Interviewer: The target is the protein component of ribonuclease P from Planctomycetales, possibly a single domain of it: MRYGIGNHQRLRKPAEFRRVYDGRVRAGDDRLLVFGLPNDSSVTRFGLSVSRKHGNSVTRSQIKRRLREGFRLTQHELPVGWDLILIPRQGVIANTAEYAKSIRKLAAKLPRKI

The starting binder is a nanobody, numbered sequentially along its chain: QVQLVESGGGSVQAGGSLRLSCAASGNTSNLRYMGWFRQGPGKEREGVASISRRRGETYYTDSVKGRFTISQDNAKNTIYLQMNSLKPEDTAMYFCAGLGYSSGSEGYGMVHRYWGRGTQVTVSS

A model of the two together, with the target as the first chain:
């Protein structure tokens, strides 16, 4: 399996995020909140929601990198054909491995919540 | 736009079986997923089982795996929940749910969630 991330695996447009949020399917733990919605493809995609409440630009960039890497490492273990939004909890410091664990665990809960 | 009507609820003793049905009508062409939620006394509504209308993939919550089976008849726009080996803990109002995507530009149309009125399932010990 490939571990790379292509542009087709990312949510970028506001409408893509809104669609996922409007589905109201979500799961969370003390590190991460994940929204998800099935898409029309066989490719699982992700979007990041990291705002100024999570820190300055350096901190936000670090969180984004760790989340992207967490997704990259787990992508073949996730439900097939889902759009996911990854939202880190405010005030929590987590490394890539911890985010990866949360992504794997939380994404697995989403299909039974459709 | 879409109406969901459940049937098949009732009372049964523990160990028994029931089959729930949910018929969808109206503008069902955009209906992508259908499934069942339940809400027991004093509990939050929880997902039970769902099925992808296009791909036929099924999903179950852990507490019903091996006992409940979701299926569909797309010609009738109907899903079924075969509930075997029922336990008192399965007592709940069971709601049919649907998830539809209306047409929109670039394939990112509106997401619509539909609910039926619910059908009561009561399992006595």
């Amino acid at each position: 399996m490939r571990y790379g991330i292509g542009n087709h695996q990312r949510l970028r447009k506001p409408a893509e995020f809104r669609r996922v949020y409007d589905g109201r399917v979500r799961a969370g733990d003390d590190r991460l909140l994940v929204f998800g919605l099935p898409n029309d493809s066989s490719v699982t995609r992700f979007g990041l929601s990291v705002s100024r409440k999570h820190g300055n630009s350096v901190t936000r960039s670090q969180i984004k990198r760790r989340l992207r890497e967490g997704f990259r490492l787990t992508q073949h273990e996730l439900p097939v054909g889902w759009d996911l939004i990854l939202i880190p909890r405010q005030g929590v410091i987590a490394n890539t491995a911890e985010y990866a664990k949360s992504i794997r665990k939380l994404a697995a809960k989403l299909p039974r919540k459709i | 736009q879409v109406q969901l009507v459940e049937s098949g609820g009732g009372s049964v003793q523990a160990g028994g079986s029931l089959r729930l049905s949910c018929a969808a009508s109206g503008n069902t062409s955009n209906l992508r997923y259908m499934g069942w939620f339940r809400q027991g006394p004093g509990k939050e509504r929880e997902g039970v089982a769902s099925i992808s209308r296009r791909r036929g993939e099924t999903y179950y919550t852990d507490s019903v795996k091996g006992r409940f089976t979701i299926s569909q008849d797309n010609a009738k726009n109907t899903i079924y929940l075969q509930m075997n080996s029922l336990k008192p803990e399965d007592t709940a109002m069971y709601f049919c749910a649907g998830l539809g995507y209306s047409s929109g530009s670039e394939g990112y149309g509106m997401v619509h969630r539909y609910w039926g009125r619910g059908t009561q399932v009561t399992v006595s010990s």

Where do they meet?

Designer: All structures and outcomes here are computed predictions, with no assay behind them. The target presents Leu37 and Pro38 on a strand, Arg19, Pro111 and Arg112 on helices, and Asp40 and Ile114 in loops. Binder Arg32 and Arg54 form salt bridges with target Asp40, binder Tyr33 lies against target Pro38 and Ile114, and binder Tyr101 and Val111 meet target Arg19 and Leu37. Each design mutates the best one so far, the template.

Interviewer: What does Y33I do in the binder's CDR1?

Designer: It is computed to be favorable and becomes the template. Isoleucine keeps tyrosine's contacts with target Pro38 and Ile114 and adds Trp82, so a compact aliphatic group seems to suit this hydrophobic patch. Elsewhere, binder Arg113 gains a hydrogen bond to the backbone of target Gly23, while binder Asp62 loses its salt bridge with target Arg112.

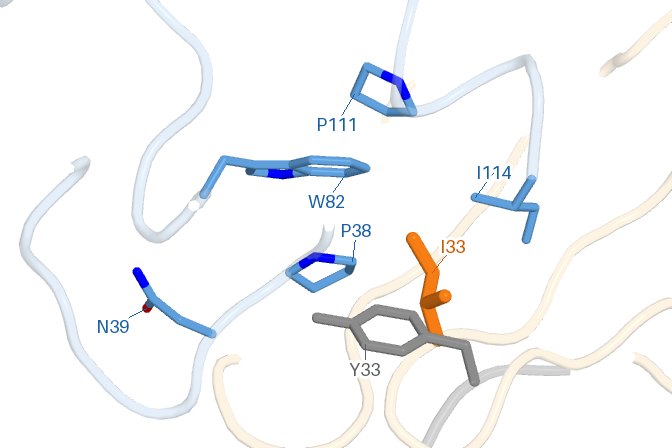
Y33I near target Pro38, Trp82 and Ile114, with the old side chain gray, the new one orange and target residues blue. Here and below, any dashes link polar atoms that lie close in one sampled model; a bond that most other predictions lack is treated as absent in the text.

Interviewer: And R113H, in CDR3?

Designer: That is computed to be strongly unfavorable. Arginine hydrogen-bonds to the backbone of target Gly23, whereas the histidine design has no reliable binding pose. The shorter side chain may serve less well in this template, though there are no new contacts to check.

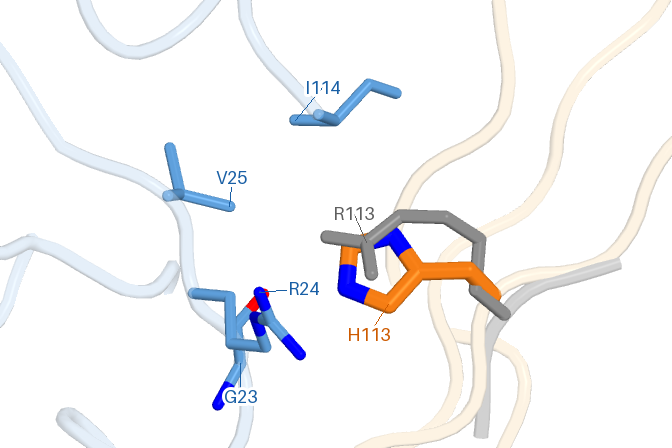
R113H laid onto the earlier design's pose, near target Gly23, Val25 and Ile114.

Interviewer: What about E57Q+R113H?

Designer: Again the computed result is strongly unfavorable, with no dependable pose. Binder Glu57, in CDR2, only grazes target Val80, and removing its charge does not make up for replacing Arg113.

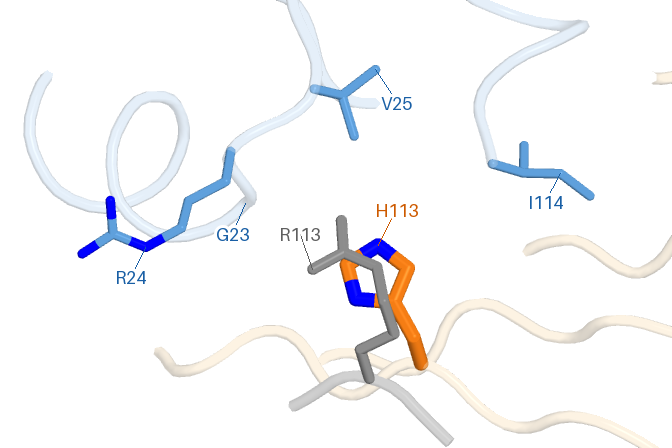
R113H in the E57Q+R113H design, near target Gly23, Val25 and Ile114.

Interviewer: How does G109R fare in CDR3?

Designer: It is computed to be very unfavorable. Glycine just brushes target Asp22, and with arginine the complex cannot be placed with confidence. Glycine allows unusual backbone angles, so the loop's shape may be disturbed, but the contacts don't establish that.

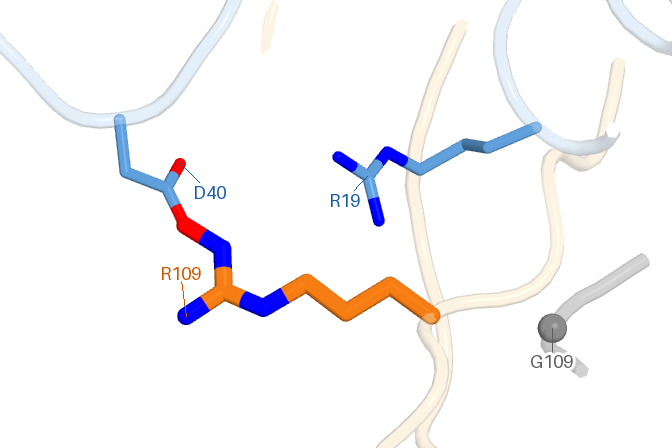
G109R with target Arg19 and Asp40.

Interviewer: And G109R+V111P, both in that loop?

Designer: The pair is computed to be favorable and gives the new template. Binder Arg109 forms a salt bridge with target Asp40. Binder Pro111 keeps valine's contacts with target Arg19, Asp22 and Gly23 and adds Leu37, though binder Ile33 loses target Trp82. Since G109R alone fares poorly, proline makes the difference here, perhaps by holding the loop in a shape that accommodates arginine. Its effect without G109R is unknown.

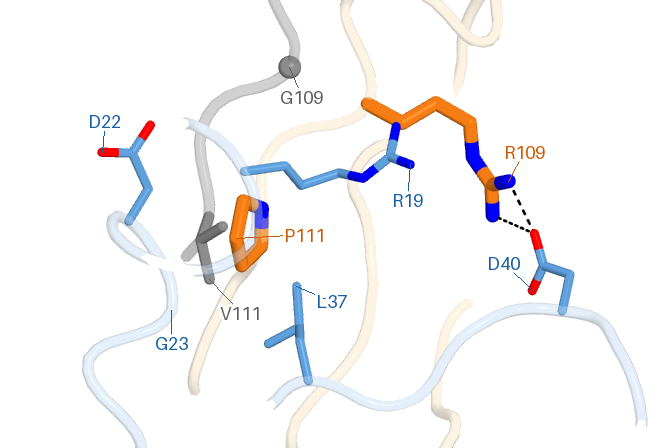
G109R+V111P with target Arg19, Asp22, Gly23, Leu37 and Asp40.

Interviewer: Staying in CDR3, what comes of Y101V+G107K?

Designer: It is computed to be unfavorable by a wide margin. Binder Tyr101 rests against target Arg19 and Leu37 and hydrogen-bonds to the backbone of Pro38, and valine keeps none of this. Binder Lys107 skims target Arg18, where glycine had no lasting contact. The lost ring and the neighboring positive charges could both hurt.

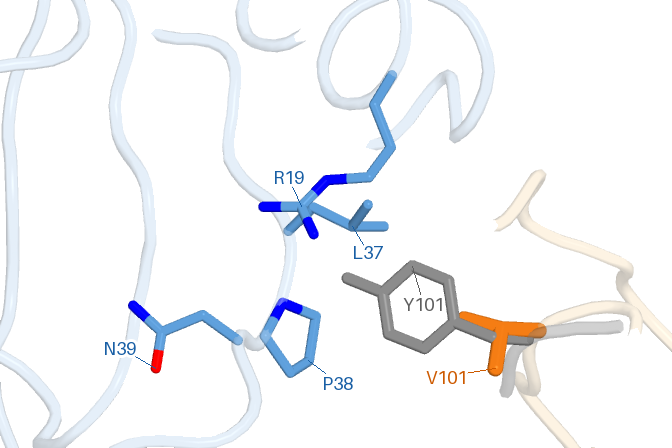
Y101V near target Arg19, Leu37 and Pro38.

Interviewer: What about Y101L on its own?

Designer: Leucine is computed to be unfavorable. It holds on to target Leu37 but loses Arg19 and the hydrogen bond to Pro38, and binder Pro111 also loses target Arg19. A flat ring probably spans this surface better than a branched chain.

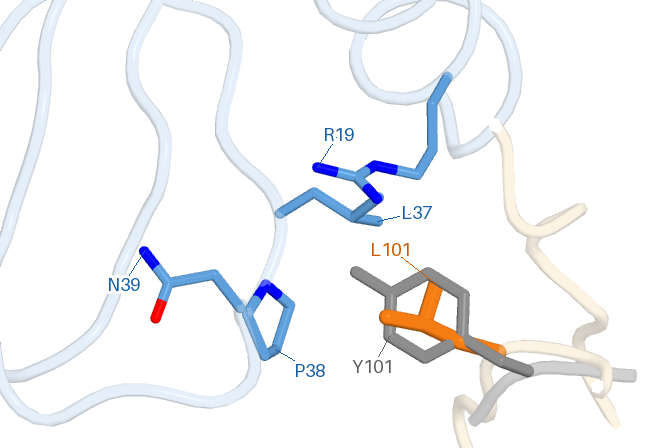
Y101L near target Arg19, Leu37 and Pro38.

Interviewer: How does R32K+R113N turn out, across CDR1 and CDR3?

Designer: Strongly unfavorable, as computed, and without a trustworthy pose. In the template, binder Arg32 touches target Pro38 and pairs with Asp40, while binder Arg113 bonds to the backbone of target Gly23 and touches Ile114. Lysine keeps the charge with a different geometry, and asparagine is short and neutral. Either could be responsible.

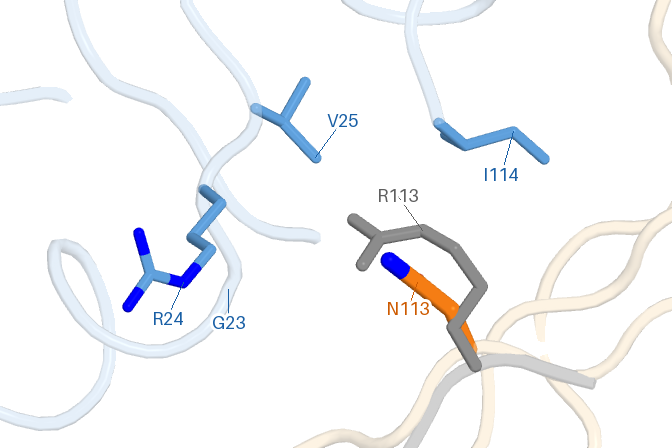
R113N laid onto the earlier design's pose, near target Gly23, Val25 and Ile114.

Interviewer: And S50D, in CDR2?

Designer: This is computed to be highly unfavorable. Binder Ser50 hydrogen-bonds to the backbone of target Pro111, and the aspartate design finds no convincing pose. A carboxylate normally cannot donate a hydrogen bond and is costly to bury, which may explain it.

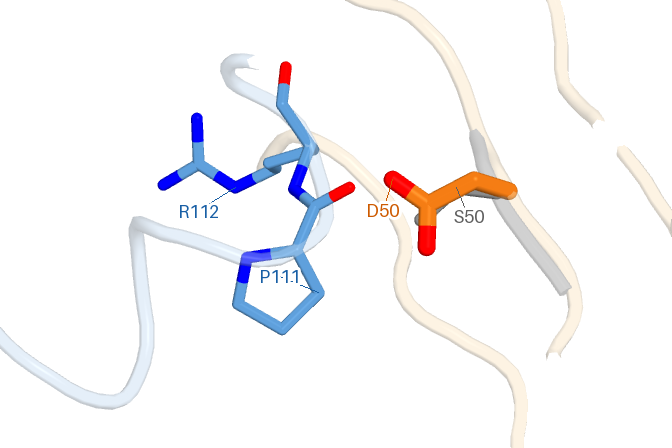
S50D laid onto the earlier design's pose, near target Pro111 and Arg112.

Interviewer: What happens with R54T, in the same loop?

Designer: It is computed to be about neutral, so the template stays. Arginine touches target Asp40 and bonds to its backbone, while threonine makes no persistent contact. Binder Leu99 gains target Leu37. The arginine's contacts seem dispensable, or are offset.

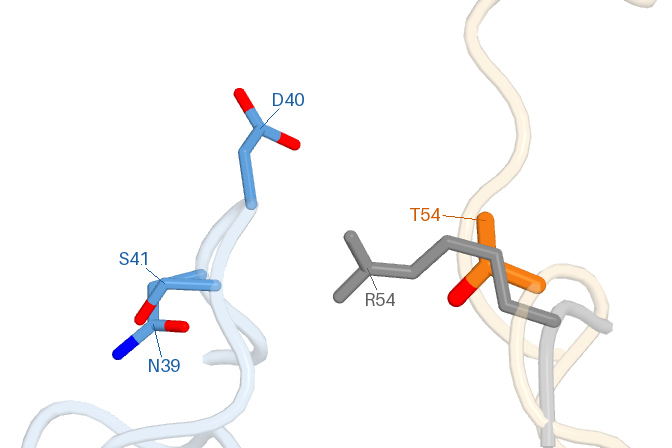
R54T near target Asn39, Asp40 and Ser41.

Interviewer: And nearby, S52M?

Designer: Methionine is computed to be favorable, and it is carried forward. Serine has no regular partner on the target, but methionine reaches Pro38 and Trp82, and binder Ile33 regains target Trp82. The long, flexible nonpolar chain probably fills a gap. That apparently outweighs binder Phe37 losing target Lys113 and binder Leu99 losing target Pro38.

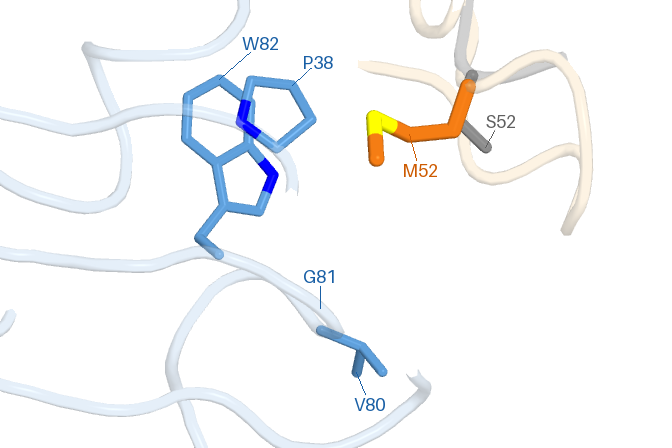
S52M near target Pro38, Val80 and Trp82.

Interviewer: Back in CDR1, what does I33V do?

Designer: It is computed to be unfavorable. Isoleucine now touches target Pro38, Trp82, Pro111 and Ile114. Valine, a carbon shorter, retains only Pro38 and Ile114 and seems to underfill the space. A new salt bridge from binder Arg54 to target Asp40 does not compensate.

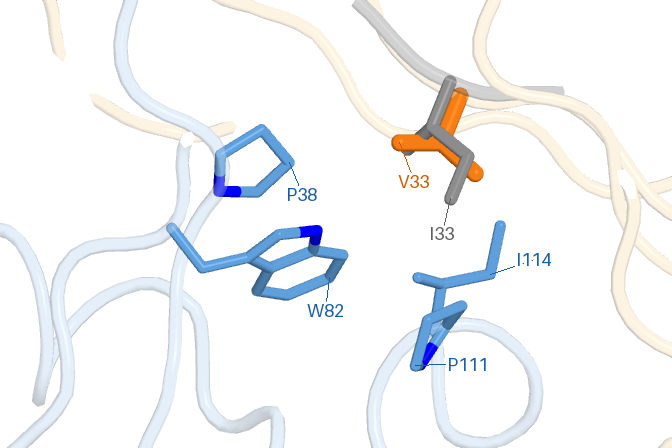
I33V among target Pro38, Trp82, Pro111 and Ile114.

Interviewer: What of P111Y, in the binder's CDR3?

Designer: The change is computed to be strongly unfavorable. Tyrosine gives up proline's contacts with target Arg19, Asp22 and Gly23, keeps Leu37, and touches Pro38, bonding to its backbone. Meanwhile binder Tyr101 loses target Arg19, Leu37 and its own bond to Pro38. The new ring appears to displace its neighbor.

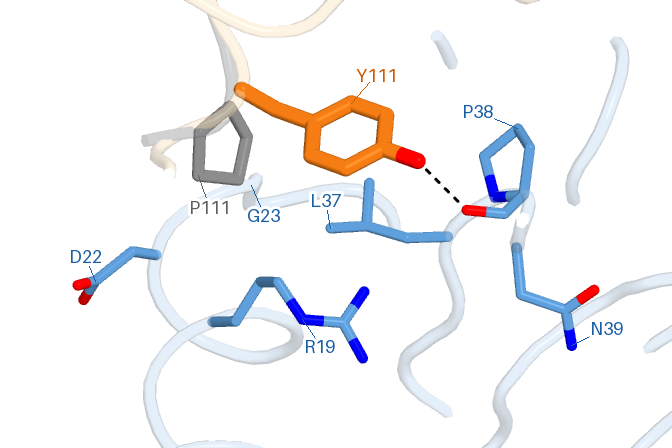
P111Y near target Arg19, Asp22, Gly23, Leu37 and Pro38.

Interviewer: How about Y101F+R113H?

Designer: Together they are computed to be roughly neutral, and neither is kept. Binder Phe101 still meets target Arg19 and Leu37 without the hydrogen bond to Pro38, suggesting that the ring matters more than the hydroxyl. Binder His113 preserves arginine's bond to target Gly23 and its contact with Ile114. So histidine can serve here, despite its earlier results. Whether the changed template or Phe101 allows this is unresolved.

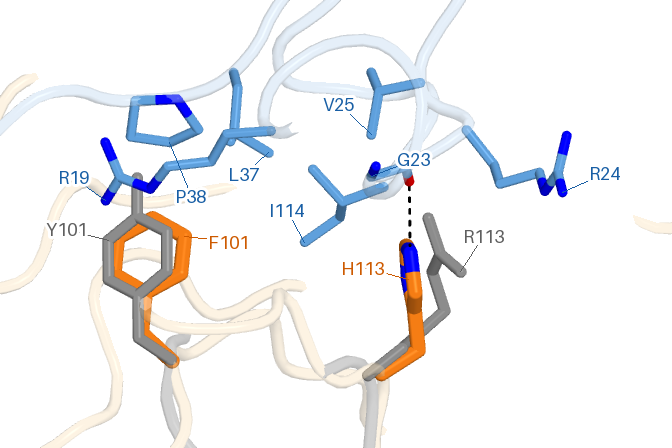
Y101F+R113H with target Arg19, Gly23, Leu37, Pro38 and Ile114.

Interviewer: And H112E, also in CDR3?

Designer: The computed outcome is essentially unchanged, as is the template. Neither histidine nor glutamate engages the target consistently, which is probably why the added charge matters little.

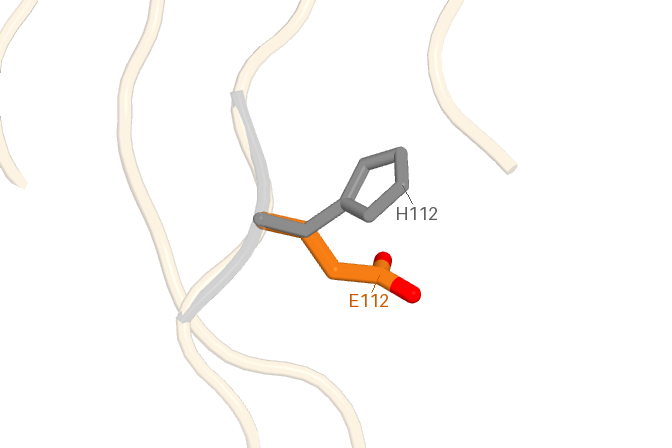
H112E, with no target residue close enough to be drawn.

Interviewer: Where does Y108L, in that loop, come out?

Designer: It is computed to be markedly unfavorable. Binder Tyr108 lies along target Arg19 and hydrogen-bonds to Asp22, while leucine touches Ala15 instead. Binder Arg109 and Met110 pick up target Arg19, but binder Tyr101 loses it, and binder Arg32 loses target Pro38. Tyrosine's ring and hydroxyl plausibly anchor the loop against these charged helical residues.

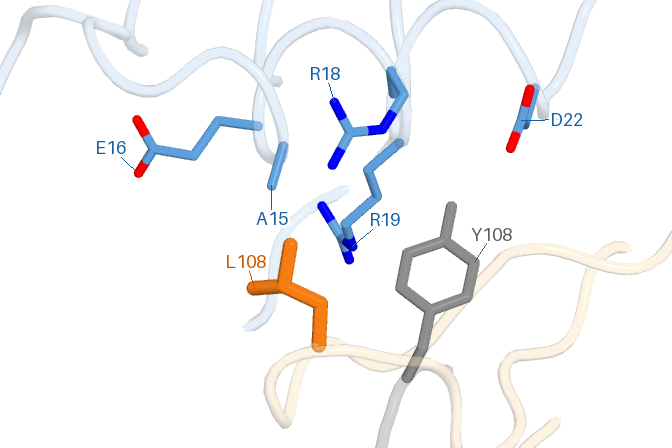
Y108L near target Ala15, Arg19 and Asp22.

Interviewer: What does I33F do?

Designer: Phenylalanine is computed to be strongly unfavorable. Like isoleucine, it touches target Pro38, Trp82, Pro111 and Ile114. Binder Arg32 loses target Pro38 and binder Arg55 gains target Ser42, which hardly explains so large a drop. Crowding by the ring is possible, and would fit isoleucine's advantage over tyrosine.

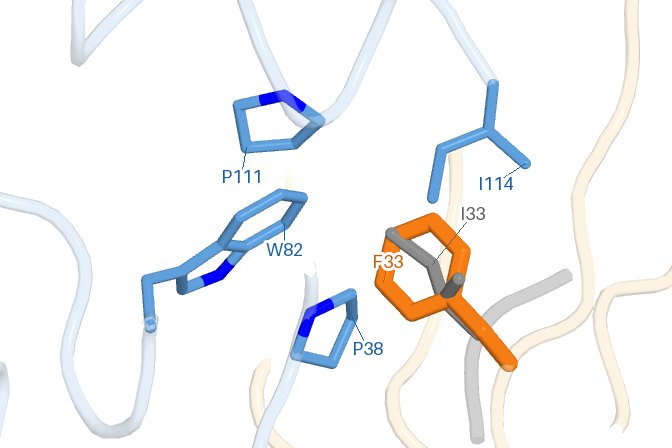
I33F among target Pro38, Trp82, Pro111 and Ile114.

Interviewer: And M52V, in CDR2?

Designer: That one is computed to be unfavorable. Methionine nestles against target Pro38 and Trp82, whereas valine only just reaches Trp82. Binder Tyr101 gains a hydrogen bond to target Arg19, but binder Arg32 loses target Pro38 and binder Leu99 loses target Ile114. With serine also falling short, length seems to matter as well as nonpolar character.

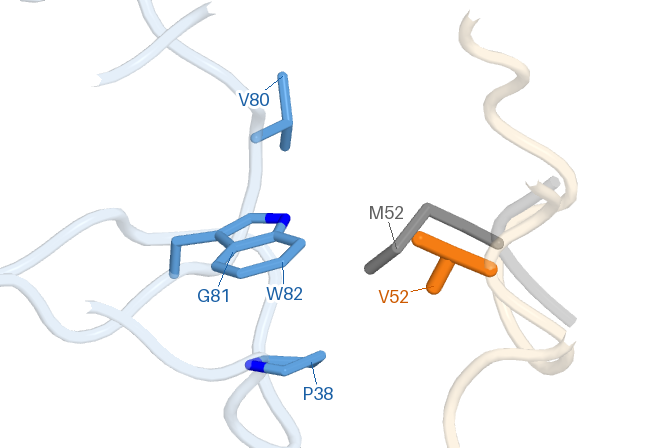
M52V near target Pro38, Val80 and Trp82.

Interviewer: Which design is best overall?

Designer: The one carrying Y33I+S52M+G109R+V111P, which is computed to be far more favorable than the start and has a confidently predicted interface. Its sequence is: QVQLVESGGGSVQAGGSLRLSCAASGNTSNLRIMGWFRQGPGKEREGVASIMRRRGETYYTDSVKGRFTISQDNAKNTIYLQMNSLKPEDTAMYFCAGLGYSSGSEGYRMPHRYWGRGTQVTVSS

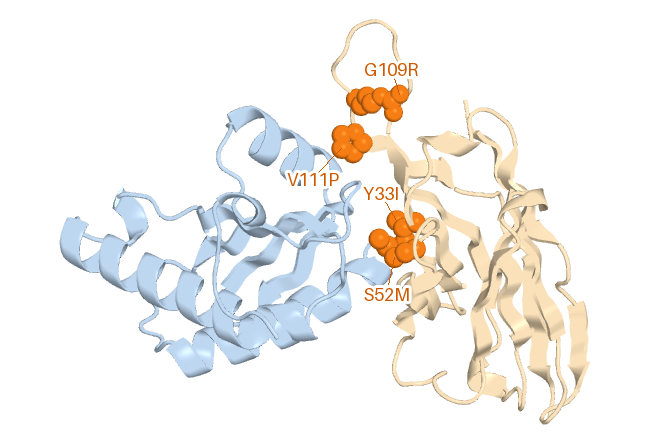
The final complex, with the target pale blue, the binder pale orange and side chains that differ from the start as orange spheres.

Interviewer: So what does this target want from a binder?

Designer: The predictions favor well-fitted nonpolar side chains on the target patch of Pro38, Trp82, Pro111 and Ile114. That means isoleucine at binder position 33, where valine seems too small and rings too large, and methionine's reach at 52.

Around target Arg19, Asp22, Gly23 and Leu37, they favor an aromatic ring at binder position 101, tyrosine at 108 and proline at 111. Binder Arg109 is supported only alongside that proline, and its salt bridge is not among the final interface's contacts.

Polar contacts complete the predicted fit: binder Arg32 with target Asp40, binder Ser50 with the backbone of target Pro111, and binder Arg113 with the backbone of target Gly23, a role histidine fills in only one setting. Binder positions 54 and 112 look more tolerant.

The predictions argue against aspartate at binder position 50, aliphatic replacements at 101 or 108, a bulky ring at 111, and replacing Arg32 and Arg113 together with lysine and asparagine.